# Fitting an antibody to a colicin immunity protein

A lone tryptophan sits on a helix of this target, a colicin immunity domain-containing protein from Gammaproteobacteria. Around it lies a largely helical site, rich in acidic side chains and edged by a loop. The binder is an antibody Fv. Every structure and binding effect here is inferred by computation, not observed.

Target sequence, possibly one domain of the protein: MSVLLLRFAKSFAVGRLSAVVFSEAYIELWKIARDKGLLFADAPVLSECLSSIFCAADMYCGDDELREEYEFNDEQLRSEVFRVLQVVESN

Starting antibody: VH: QVQLQESGPGLVKPSETLSLTCTVSGGEIGSGGIIDTWIRQSPGKGLEWIGHITHYGRKVYNPSLKSRLTISIDTSKTQFSLKLSSVTAADTAIYYCVRLNINIVTYIWGQGTMVTVSS VL: DIQMTQSPSSLSASVGDRVTITCQASQDIKDYVNWYQQKPGKAPKLLIYDATNLQTGVPSRFSGSGSGTDFTFTISSLQPEDIATYFCQHDKVSYSAFGGGTKVEIK

HC and LC mark the antibody's heavy and light chains, each numbered sequentially. Residues without a chain label, such as that tryptophan, Trp30, belong to the target. Each candidate is built on and compared with the incumbent, the best design so far.

Candidate 1. HC Gly32Pro with LC Asp50Glu is predicted to weaken binding. In CDR-L2, the longer acid keeps the salt bridges to Lys31 and Arg34. In CDR-H1, proline has no amide hydrogen to donate, and the backbone hydrogen bond to Glu48 disappears, a plausible cost.

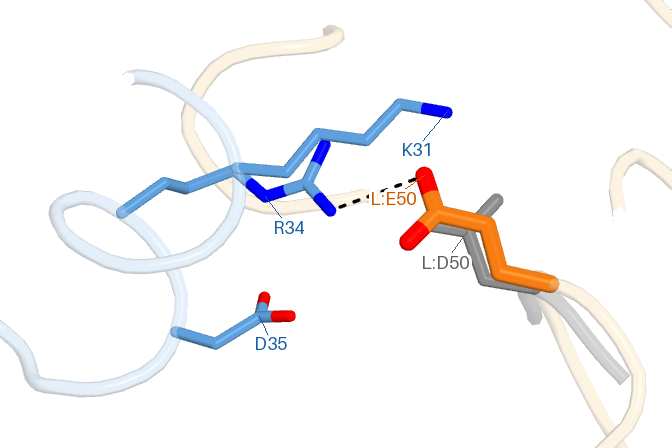
LC Asp50Glu beside Lys31, Arg34 and Asp35, with the old side chain gray, the new one orange and target residues blue. Only one of the repeated predictions is pictured each time, with dashes for its possible hydrogen bonds; some don't hold up in repeat predictions, and the text doesn't count them.

Candidate 2. With HC Gly33Leu and LC Ser94Lys, the antibody is less likely to bind, by the model. The CDR-L3 lysine pairs with Glu71 but gives up backbone hydrogen bonds to Asp58 and Tyr70, while the CDR-H1 leucine loses one to Ser51. The new salt bridge apparently cannot compensate.

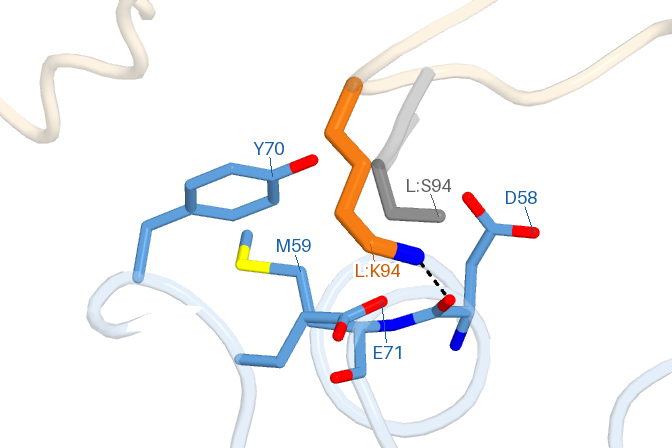
LC Ser94Lys near Asp58, Met59, Tyr70 and Glu71.

Candidate 3. LC Tyr49His plus LC Asp50Tyr is expected to reduce affinity sharply. The framework histidine drops the hydrogen bond to Asp35. The new tyrosine hydrogen-bonds to Arg34, but a neutral ring cannot form salt bridges there or with Lys31.

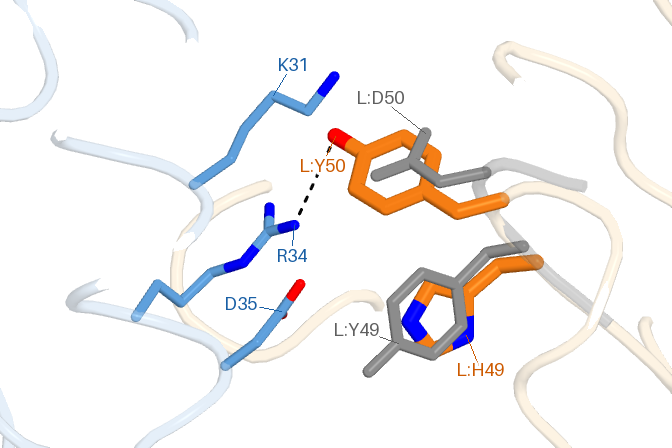
LC Asp50Tyr and LC Tyr49His facing Lys31, Arg34 and Asp35.

Candidate 4. For HC Asn103Trp and LC Asp50Asn, the predicted effect is strongly negative. The CDR-H3 tryptophan settles against Ser47. Asparagine has aspartate's shape without its charge, and it only grazes Lys31 and Arg34, suggesting that charge matters here.

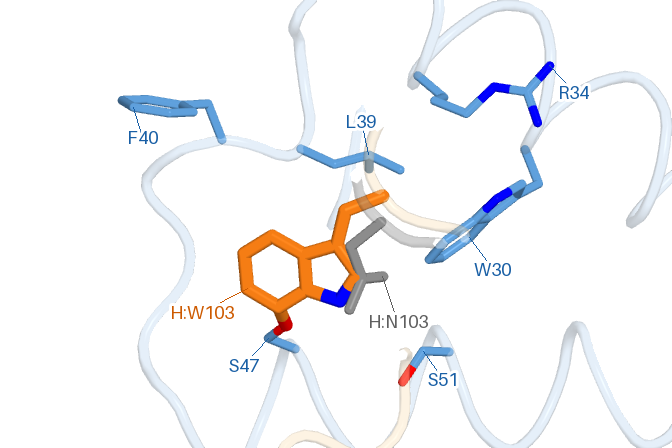
HC Asn103Trp among Trp30, Arg34, Ser47 and Ser51.

Candidate 5. HC Gly32Ala, HC Tyr56Gly, HC Asn103Pro and LC Val33Leu together are predicted to weaken binding. The proline meets Trp30, and the CDR-L1 leucine stays off the target. Removing the CDR-H2 tyrosine forfeits a hydrogen bond to Ser52, and the alanine touches Glu48 without the former backbone bond. Either loss could contribute.

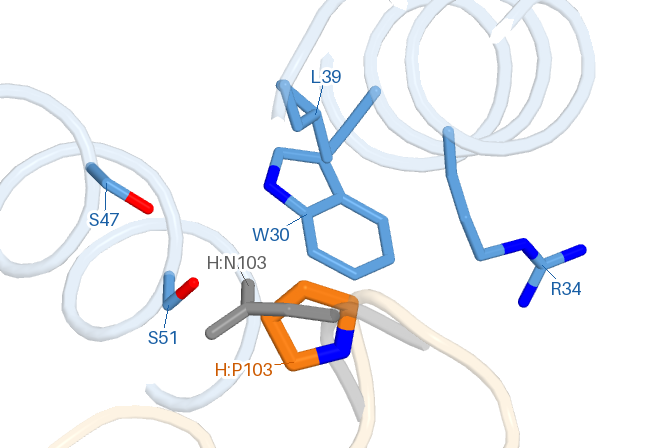
HC Asn103Pro near Trp30, Ser47 and Ser51.

Candidate 6. HC Gly32Ala with HC Lys59Thr is expected to enhance affinity. Here the alanine keeps the backbone bond to Glu48 and also nestles against Glu48 and Ser51, so a methyl group may fill spare room. The CDR-H2 threonine, like the lysine before it, only brushes Tyr70. Credit cannot be divided, and both mutations pass into the new incumbent.

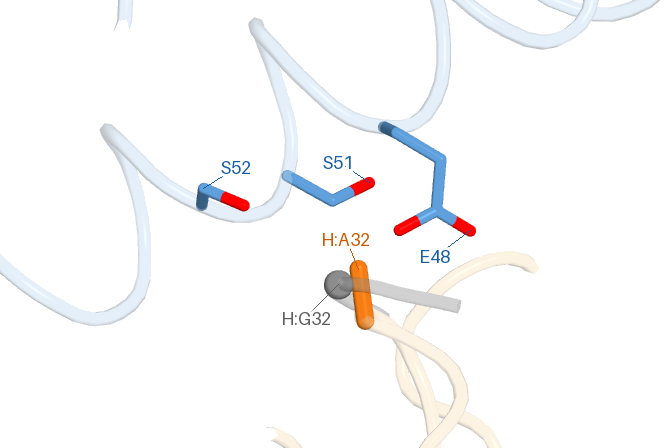
HC Gly32Ala beside Glu48, Ser51 and Ser52.

Candidate 7. Combining HC Thr59Asn, HC Asn103Thr, LC Asn53Gly and LC Ser94Glu makes the antibody much less likely to bind, by the model. The glutamate loses serine's hydrogen bonds to Asp58 and puts negative charge near Asp58 and Glu71, where repulsion is likely. HC Thr103 trades a hydrogen bond with Ser51 for contact with Trp30. The other two positions had little contact to lose.

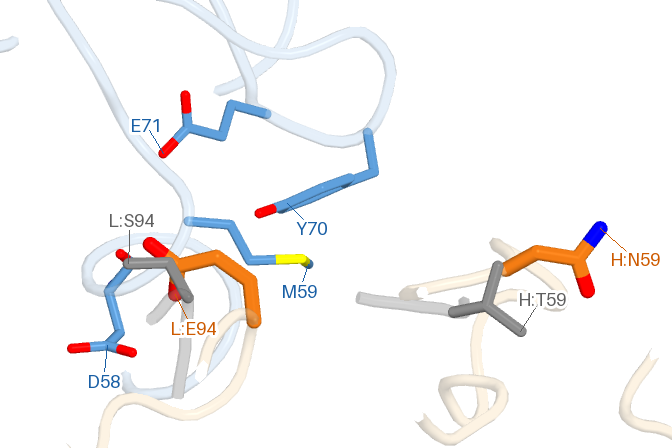
LC Ser94Glu and HC Thr59Asn with Asp58, Met59, Tyr70 and Glu71.

Candidate 8. HC Ser31Leu, HC Ala32Gly, HC Asn101His and HC Ile102Leu leave predicted affinity about level, so the incumbent stays. HC Leu31 reaches Phe40, and the glycine's backbone bonds to Ser47 instead of Glu48. In CDR-H3, the histidine has no lasting contact, while HC Leu102 keeps Phe54 but releases Trp30 and Arg34. Gains and losses may cancel.

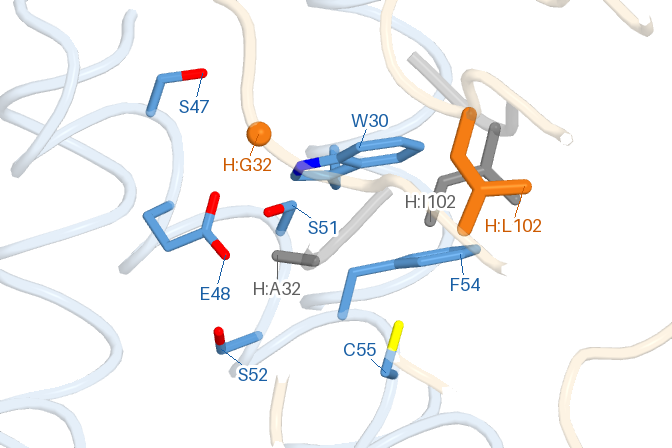
HC Ile102Leu and HC Ala32Gly near Trp30, Ser47, Glu48 and Phe54.

Candidate 9. HC Gly33Ala, HC Thr54Arg, HC Tyr56Glu and LC Tyr32Asn are predicted to strengthen binding. The CDR-H2 arginine reaches Cys55, and the CDR-L1 asparagine hydrogen-bonds to Lys31, where tyrosine had bonded to Glu28. The alanine and glutamate make little or no contact. Nearby, HC Arg58 gains a salt bridge to Glu80 and HC Tyr61 a backbone bond to Tyr70, so the benefit may be partly indirect. All four mutations join the incumbent.

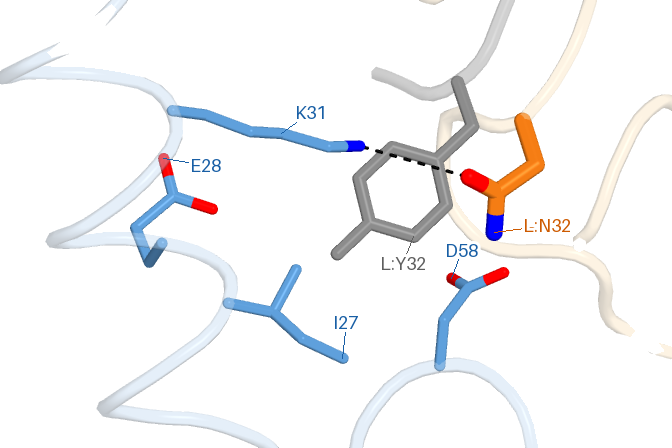
LC Tyr32Asn beside Glu28 and Lys31.

Candidate 10. The predicted effect of HC Ala32Pro, HC Tyr61Val, LC Asp50Thr and LC Val93Ala is strongly negative. Proline again removes the backbone bond to Glu48, valine loses the one to Tyr70, and threonine abandons the salt bridges to Lys31 and Arg34. In CDR-L3, alanine no longer reaches Cys55 or Met59. No single loss can take the blame.

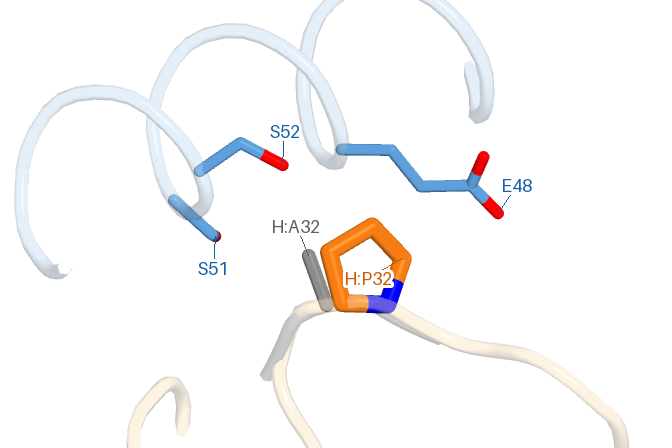
HC Ala32Pro beside Glu48, Ser51 and Ser52.

Candidate 11. HC Tyr61Met, LC Tyr49Trp, LC Asp50Met and LC Val93Ala are expected to reduce affinity greatly. LC Trp49 and LC Met50 lean on Asp35 and Lys31, but greasy contact seems a poor substitute for the former hydrogen bond and salt bridges. HC Met61 loses the Tyr70 bond, and alanine again falls short of Cys55 and Met59.

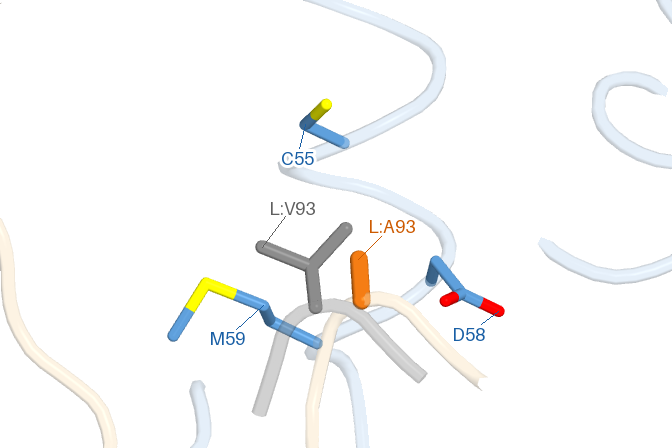
LC Val93Ala opposite Cys55, Asp58 and Met59.

Candidate 12. With HC Ile34Leu and HC Tyr107Phe, predicted binding is essentially unchanged, and neither is kept. These conservative swaps in CDR-H1 and CDR-H3 have no stable target contact before or after, which probably explains the tie.

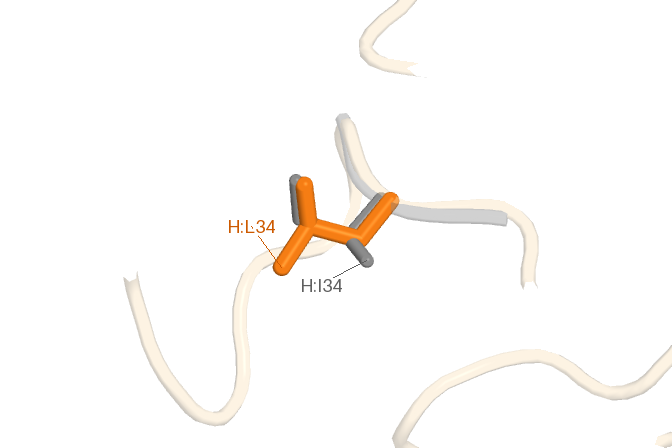
HC Ile34Leu, with no target residue close enough to draw.

Candidate 13. HC Val105Phe, LC Gln27Leu, LC Lys92His and LC Val93Ala are predicted to weaken binding severely. The CDR-H3 phenylalanine still rests on Arg34, and the leucine sheds only faint contacts. The likelier trouble is CDR-L3, where histidine and alanine both let go of Asp58, and alanine leaves Cys55 and Met59, its backbone bonding to Tyr70 instead.

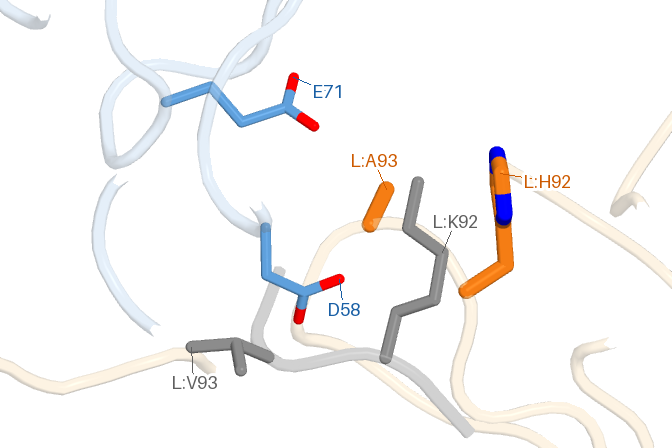
LC Val93Ala and LC Lys92His near Asp58 and Glu71, with the old binder laid onto the new pose.

Candidate 14. HC Ile102Val and LC Val93Ser make the antibody less likely to bind, by the model. The smaller HC Val102 still touches Trp30 and Phe54. Serine adds a hydrogen bond to Asp58 but loses Cys55, hinting that valine's nonpolar bulk is worth more.

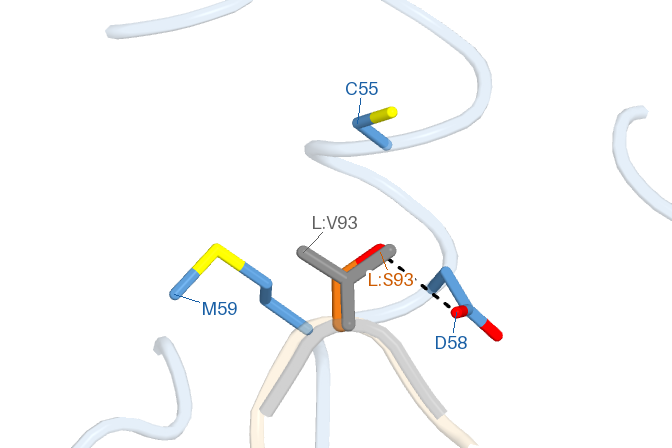
LC Val93Ser opposite Cys55, Asp58 and Met59.

Candidate 15. For HC Arg54Asn with HC Asn103Val, the predicted effect is negative. The shorter asparagine misses Cys55, and valine exchanges the Ser51 hydrogen bond for contact with Leu39 and Phe40. HC Arg58 also parts from Glu80, so some of the cost may be indirect.

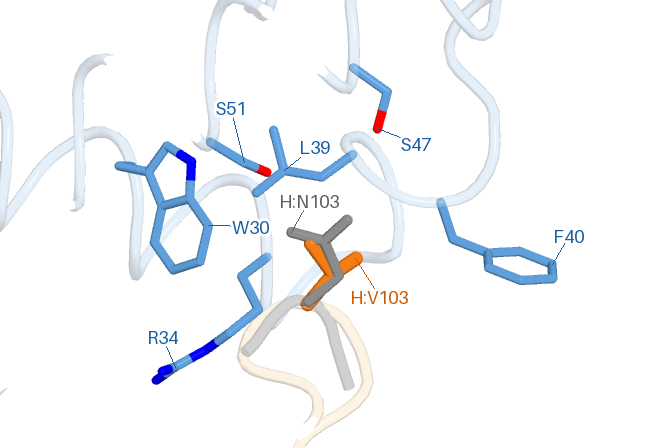
HC Asn103Val near Leu39, Phe40 and Ser51.

Candidate 16. HC Tyr61Gln plus LC Ser94Trp is expected to reduce affinity. Tryptophan keeps Met59 and Tyr70, reaches Glu71 and hydrogen-bonds to Asp58, so its own contacts do not explain the result. Glutamine, however, loses the backbone bond to Tyr70, and the heavy chain's salt bridges to Glu69 and Glu80 vanish.

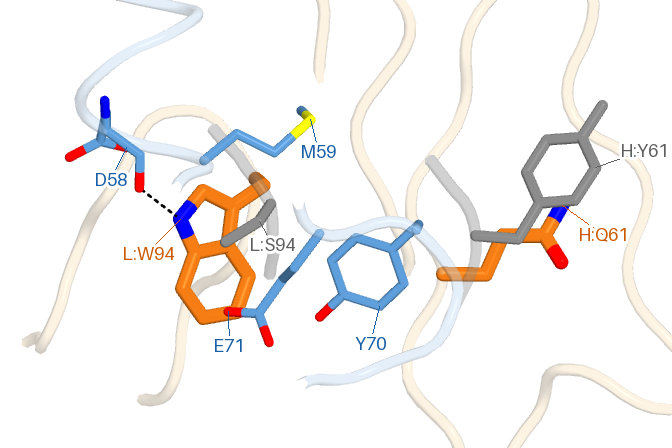
LC Ser94Trp and HC Tyr61Gln with Asp58, Met59, Tyr70 and Glu71.

Candidate 17. HC Thr59Gly, HC Asn103Ser, HC Val105Tyr and LC Lys30Pro leave the antibody far less likely to bind, by the model. Tyrosine stays against Arg34, and glycine gives up only a slight touch on Tyr70. More telling, perhaps, serine loses the Ser51 hydrogen bond, and the CDR-L1 proline erases a salt bridge to Glu24.

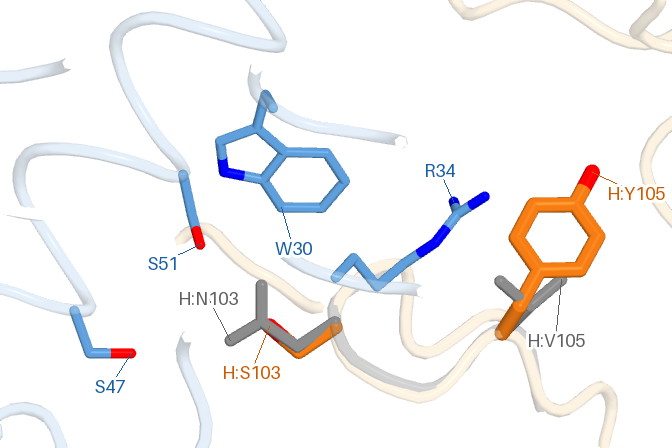
HC Asn103Ser and HC Val105Tyr near Trp30, Arg34 and Ser51.

Candidate 18. HC Ser31Asn, HC Arg58Met, HC Asn103Trp and LC Lys30His are predicted to weaken binding substantially. Tryptophan keeps a bond to Ser51 and spreads over Trp30, Phe40 and Ser47, while HC Asn31 remains marginal. Methionine and histidine surrender the salt bridges to Glu80 and Glu24, which may outweigh the extra surface.

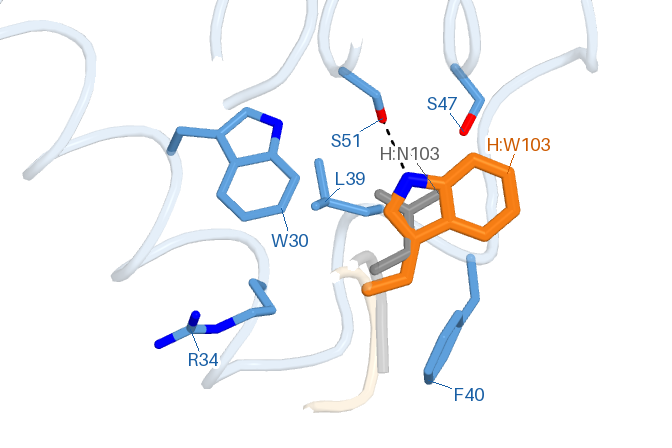
HC Asn103Trp among Trp30, Phe40, Ser47 and Ser51.

The best design overall is candidate 9, carrying HC Gly32Ala, HC Gly33Ala, HC Thr54Arg, HC Tyr56Glu, HC Lys59Thr and LC Tyr32Asn. It is predicted to bind far better than the starting antibody, with a confidently modelled interface.

Final sequence: VH: QVQLQESGPGLVKPSETLSLTCTVSGGEIGSAAIIDTWIRQSPGKGLEWIGHIRHEGRTVYNPSLKSRLTISIDTSKTQFSLKLSSVTAADTAIYYCVRLNINIVTYIWGQGTMVTVSS VL: DIQMTQSPSSLSASVGDRVTITCQASQDIKDNVNWYQQKPGKAPKLLIYDATNLQTGVPSRFSGSGSGTDFTFTISSLQPEDIATYFCQHDKVSYSAFGGGTKVEIK

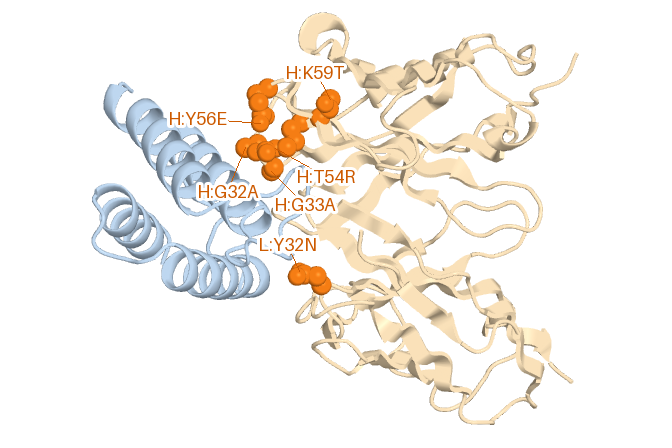
The final complex, target pale blue and binder pale orange, with side chains that differ from the start as orange spheres.

What does this target want? Mutations always came in groups, so each preference is an inference. The predictions favor matched charges: an acid at LC 50, preferably aspartate, for Lys31 and Arg34, with LC Lys30 facing Glu24 and HC Arg58 facing Glu80. They favor aliphatic side chains at HC 102, against Trp30 and Phe54, and at LC 93, where valine covers Cys55 and Met59, with HC Arg54 also reaching Cys55.

Around these, the predictions favor a small residue at HC 32 whose backbone can donate a hydrogen bond, and retaining HC Asn103 by Ser51, HC Tyr61 by Tyr70, LC Tyr49 by Asp35, and LC Lys92 and LC Ser94 by Asp58. They disfavor neutralizing LC 50, shrinking LC 93, proline at HC 32, charge at LC 94, and giving up salt bridges for extra nonpolar contact.